Minibinder variants against a Bacteroidales thioesterase superfamily protein

Target sequence: MKQPIKYQYGLTLKVRDYECDLQGVVNNSNYQCYMEHTRHEFWLALGDSFAEMHEEGLDLFVYKVSITYHRSLRSGDTFHTALRARREGAKLIFDQVIVRSDGVKCASGVIEAVAVQNGRTTRGECFDGIMARAEAYSESHPYDLTIL

Starting binder sequence: VRRPYVIVRFFDADGNFEEVRASSARPVTFPYDPDAGPLRVEQIPVGGRDAAEVREAFASVTVNLRLLQ

The site centered on the target strand from F61 to Y69, flanked by the H70–S72 loop, the D21–N27 loop and helical N28 and Q32. The 69-residue binder paired its fourth strand with this strand through the backbones of L39, V41 and Q43. Its helix lay against target F61, and its fifth strand ran past target N28 and Q23. All structures and outcomes here were predicted by computation, and none was measured.

1. Predicted binding with R40E and P45K worsened sharply from the starting design. These fourth-strand positions had rested against target T68 and Y63. The variant had no reliable pose, so neither the charge reversal nor the loss of proline could be singled out. Both were discarded.

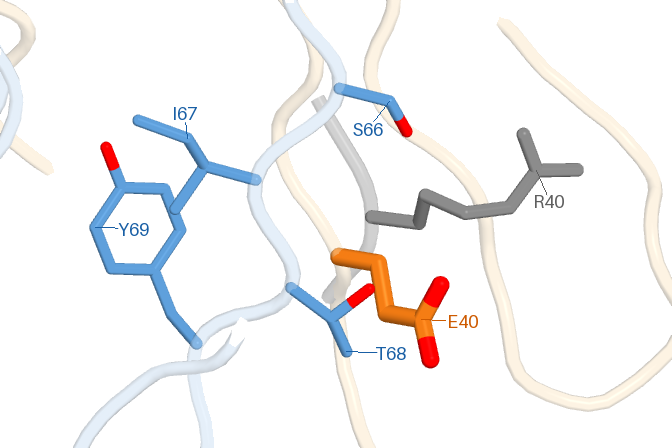
R40E near target S66, I67, T68 and Y69, with the variant laid onto the earlier pose (old side chain gray, new one orange, target residues blue). Only one of the repeated predictions is pictured each time, with dashes for its possible hydrogen bonds; the description keeps to bonds found in a majority of the models.

2. L39K and V41F likely made the binder looser than the starting design. Both positions kept their backbone bonds to target Y69 and I67, and F41 still touched Y69, so the local contacts explained little. Farther away, the binder lost contacts with target F61, V62 and Q23 while gaining others. The pair was dropped.

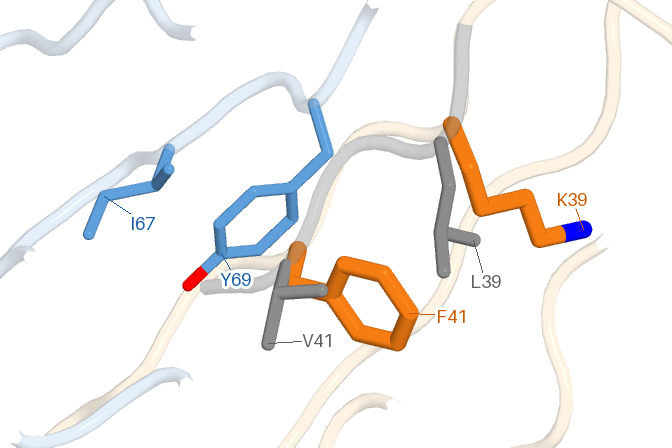
V41F and L39K beside target I67 and Y69.

3. The predicted outcome of Q43Y and V54L for target engagement was essentially no change. Y43 gave up glutamine's hydrogen bond to target Q32, bonded to target N28 and Y69 instead, and laid its ring against target V65 and I67. In the helix, L54 touched target F61 as valine had. The new contacts may only have offset the lost one, and the starting design stayed.

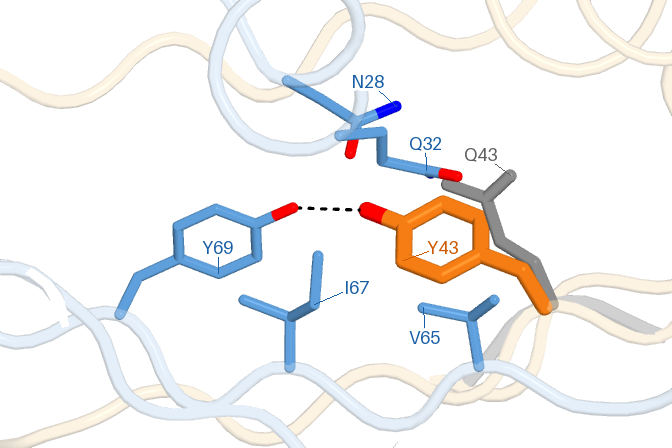
Q43Y among target N28, Q32, V65, I67 and Y69.

4. The modeled interaction of the L39E and L67M variant lost strength against the starting design. E39 preserved strand pairing with target Y69 but put a charge where a hydrophobic side chain had been. On the fifth strand, M67 touched target Q23 without the backbone hydrogen bond L67 had made. Either change could have been costly, and neither was kept.

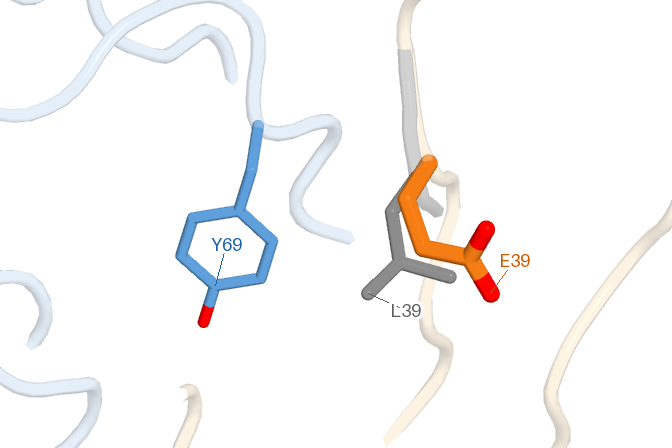
L39E beside target Y69.

5. Where I44E and A52R were made, predicted affinity climbed. On the pairing strand, I44 had only grazed target Y63 and K64, whereas E44 settled against K64. An acid plausibly suited that lysine, although no salt bridge appeared. Helix position 52 made no lasting contact before or after. Binder A51 also reached target V116 and binder L65 gained a backbone bond to target N27, while binder R55 lost its salt bridge to target E36. The pair was carried forward into the best design so far.

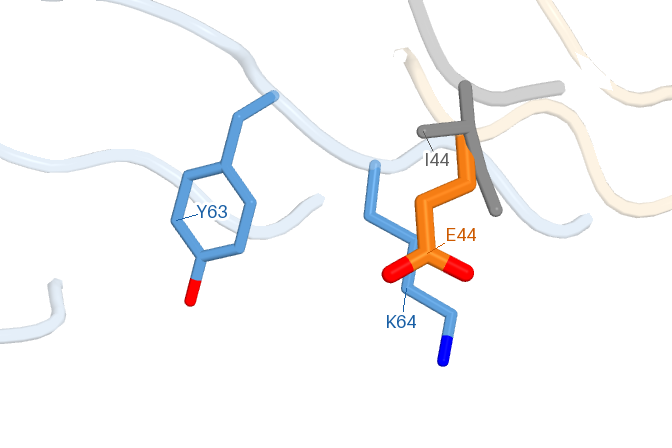
I44E beside target Y63 and K64.

6. Modeling suggested that, upon L39N and Q43L, the binder lost much of its affinity. Both backbone pairings survived, but leucine could not make glutamine's side-chain hydrogen bond to target Q32. Binder Y32 also slipped off target Y69, perhaps for want of a hydrophobic neighbor at 39. Both mutations were discarded.

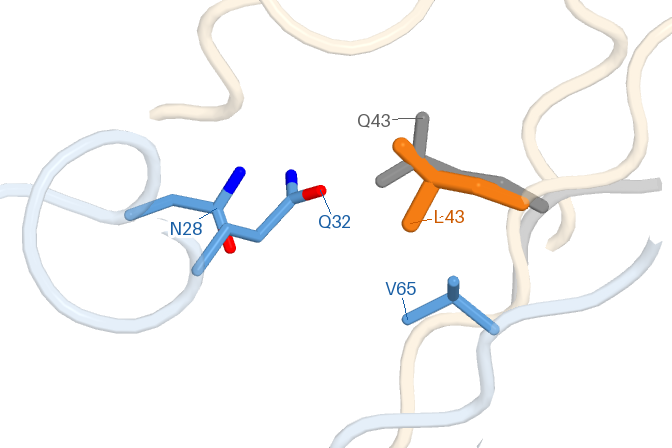
Q43L near target N28, Q32 and V65.

7. Predicted binding with F58D and L65F worsened greatly. From the helix, F58 had covered target Y63 and V65, while the small, charged D58 only brushed target Q32. F65 touched target Y69 and S72 but lacked the backbone bond to target N27. The pose shifted, possibly because the binder had lost a hydrophobic anchor, and the variant was set aside.

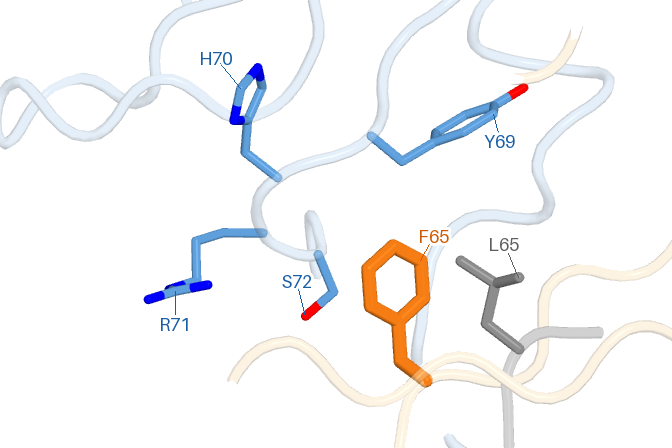
L65F near target Y69, H70, R71 and S72, with the old binder laid onto the new pose.

8. R55A and N64H likely made the binder tighter than the best design so far. R55 had hardly reached target F61, whereas A55 sat against the ring, suggesting that a small nonpolar residue suited this helix face. On the fifth strand, H64 kept asparagine's hydrogen bond to target N27 and added contact with target D21. Their separate contributions were unresolved, and both joined I44E and A52R in the best design so far.

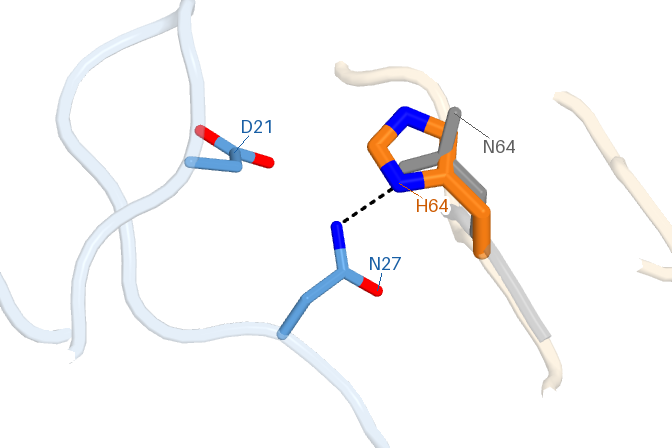
N64H beside target D21 and N27.

9. The predicted outcome of P34R and R66F was a large loss. Loop residue P34 had lightly touched target H70 and R71, and R34 held no lasting contact. Position 66 only skimmed target Q23 in either form. Such slight contacts hardly explained the result, though removing proline may have loosened the loop. Neither was retained.

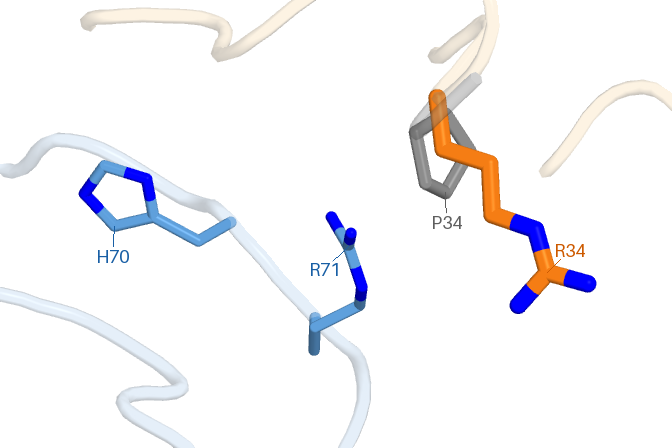
P34R near target H70 and R71.

10. The modeled interaction of the E42W and H64Y variant lost considerable strength against the best design so far. W42 still touched target K64 but forfeited the salt bridge to it and the contact with target S66. Y64 leaned on target N27 without hydrogen bonding and no longer touched target D21. Both aromatics thus removed a polar interaction, a plausible cause, and both were dropped.

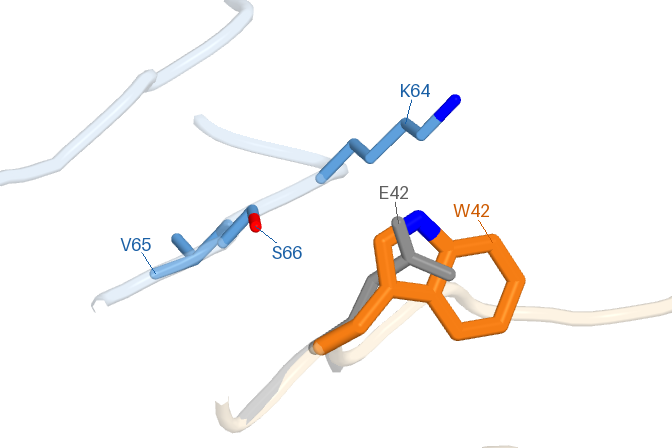
E42W beside target K64, V65 and S66.

11. Where Q43E and V54A were made, predicted affinity fell steeply. E43 kept the bonds to target Q32 and V65, but brought a charge to a position where neutral glutamine and tyrosine had been accommodated. A54 appeared too short to reach target F61, and binder A51 left target V116. The pair was discarded.

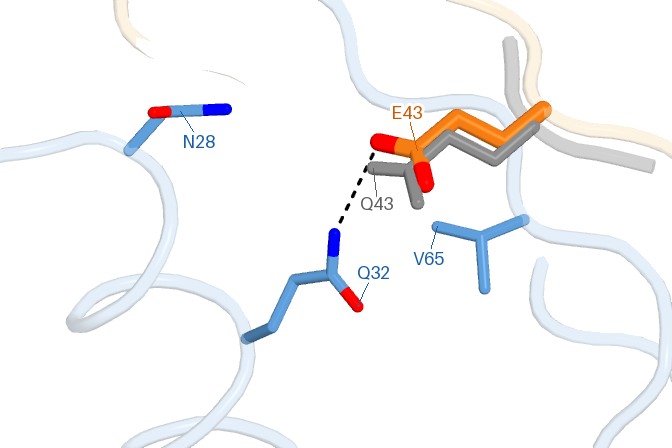
Q43E near target N28, Q32 and V65.

12. Modeling suggested that, upon V54I and L65M, the binder lost substantial affinity. I54 still met target F61, although neighboring A55 no longer did. M65 kept contact with target Y69 and extended toward target R71 and S72, losing the backbone bond to target N27 as F65 had. Leucine's shape may have held the fifth strand in place. Neither mutation was kept.

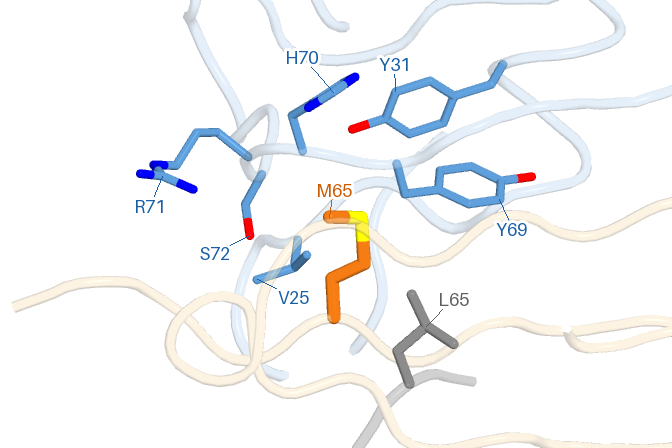
L65M among target V25, Y31, Y69, H70, R71 and S72, with the old binder laid onto the new pose.

13. Predicted binding with Y32F and V41A worsened markedly. On the third strand, F32 touched target Y69 and H70 but had no hydroxyl to bond to their backbone. A41 stayed paired with target I67 yet fell short of target Y69. Both mutations trimmed the binder's hold around that tyrosine, and both were discarded.

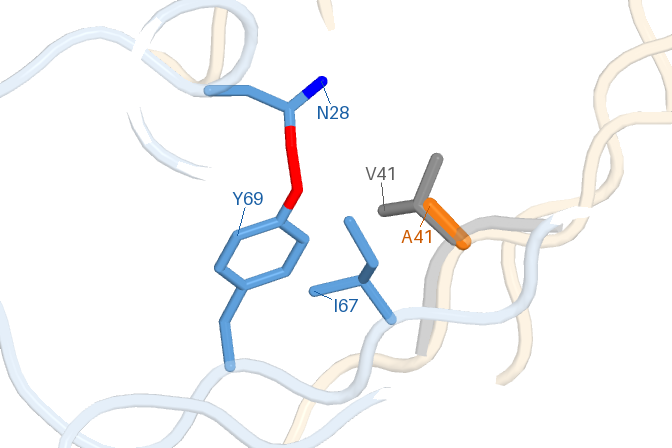
V41A near target N28, I67 and Y69.

14. L39V and A51S likely made the binder much looser than the best design so far. V39 kept its backbone bond and even gained contact with target Y69, but binder Y32 lost its hydrogen bond to that residue. In the helix, polar S51 touched target F61 instead of V116, and binder A55 came away from F61. These subtle rearrangements only partly explained the loss, and the variant was dropped.

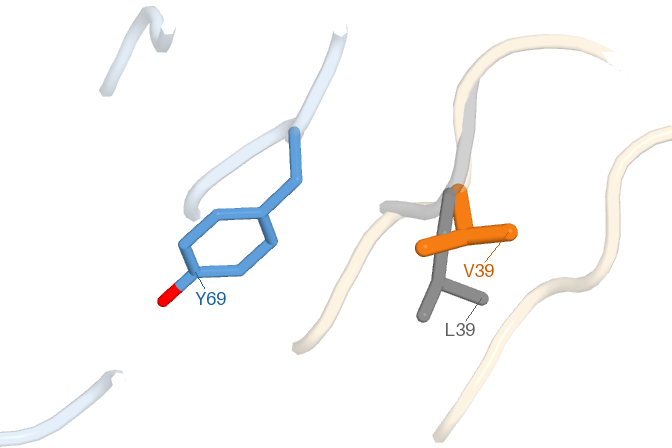
L39V beside target Y69.

15. The predicted outcome of L39M and V41F was a large loss. Strand pairing held at both positions, but F41 lay against target V65 and I67 instead of Y69. Binder Y32 lost its hydrogen bonds to the backbone of target Y69 and H70. Phenylalanine may have been too bulky here, though both variants carrying it also replaced L39. Neither was retained.

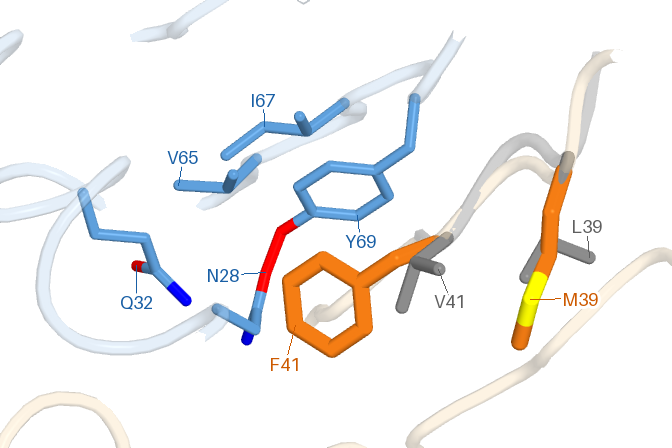
V41F and L39M near target N28, Q32, V65, I67 and Y69.

16. The modeled interaction of the Y32I and L65V variant lost much strength against the best design so far. Lacking both ring and hydroxyl, I32 made no lasting contact where tyrosine had held target Y69 and H70. The shorter V65 touched target N28, giving up target Y69 and the backbone bond to target N27. Target Y69 thus lost partners on both binder strands, and the variant was discarded.

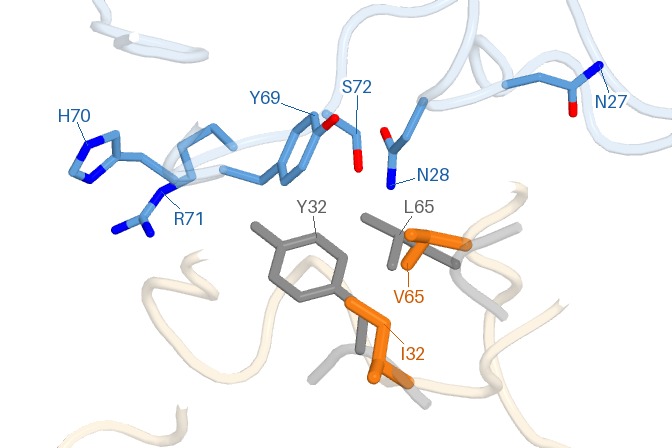
L65V and Y32I near target N27, N28, Y69, H70, R71 and S72.

The best design overall was variant 8, carrying I44E, A52R, R55A and N64H. It was predicted to bind far better than the start, with a confidently modeled interface.

Final binder sequence: VRRPYVIVRFFDADGNFEEVRASSARPVTFPYDPDAGPLRVEQEPVGGRDAREVAEAFASVTVHLRLLQ

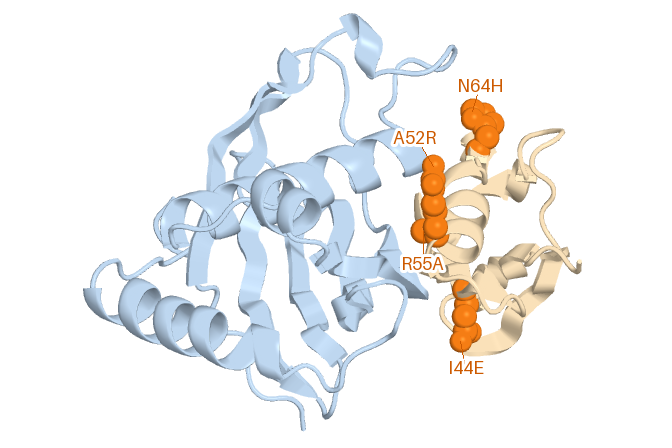
The final complex, with the target pale blue, the binder pale orange and the side chains that differ from the start as orange spheres.

The predictions favored a binder strand paired with target V65, I67 and Y69 through positions 43, 41 and 39, though pairing alone was not enough. Around target Y69, they favored binder Y32 with its hydroxyl, a compact V41, and leucines at 39 and 65. They also favored acids at binder 42 and 44 beside target K64, a neutral hydrogen-bonding side chain at 43, and histidine at 64 against target D21 and N27. On the helix, the preferred face was nonpolar: A51 at target V116, valine or perhaps leucine at 54 and alanine at 55 against target F61, and F58 over target V62–V65.

Because mutations came in pairs, each preference remained an inference. The changes to avoid, by these predictions, were charge at binder 39, 43 or 58, large aromatics at 41, 42 or 64, shrinking 41 or 54, and replacing Y32, L39, L65 or the prolines at 34 and 45.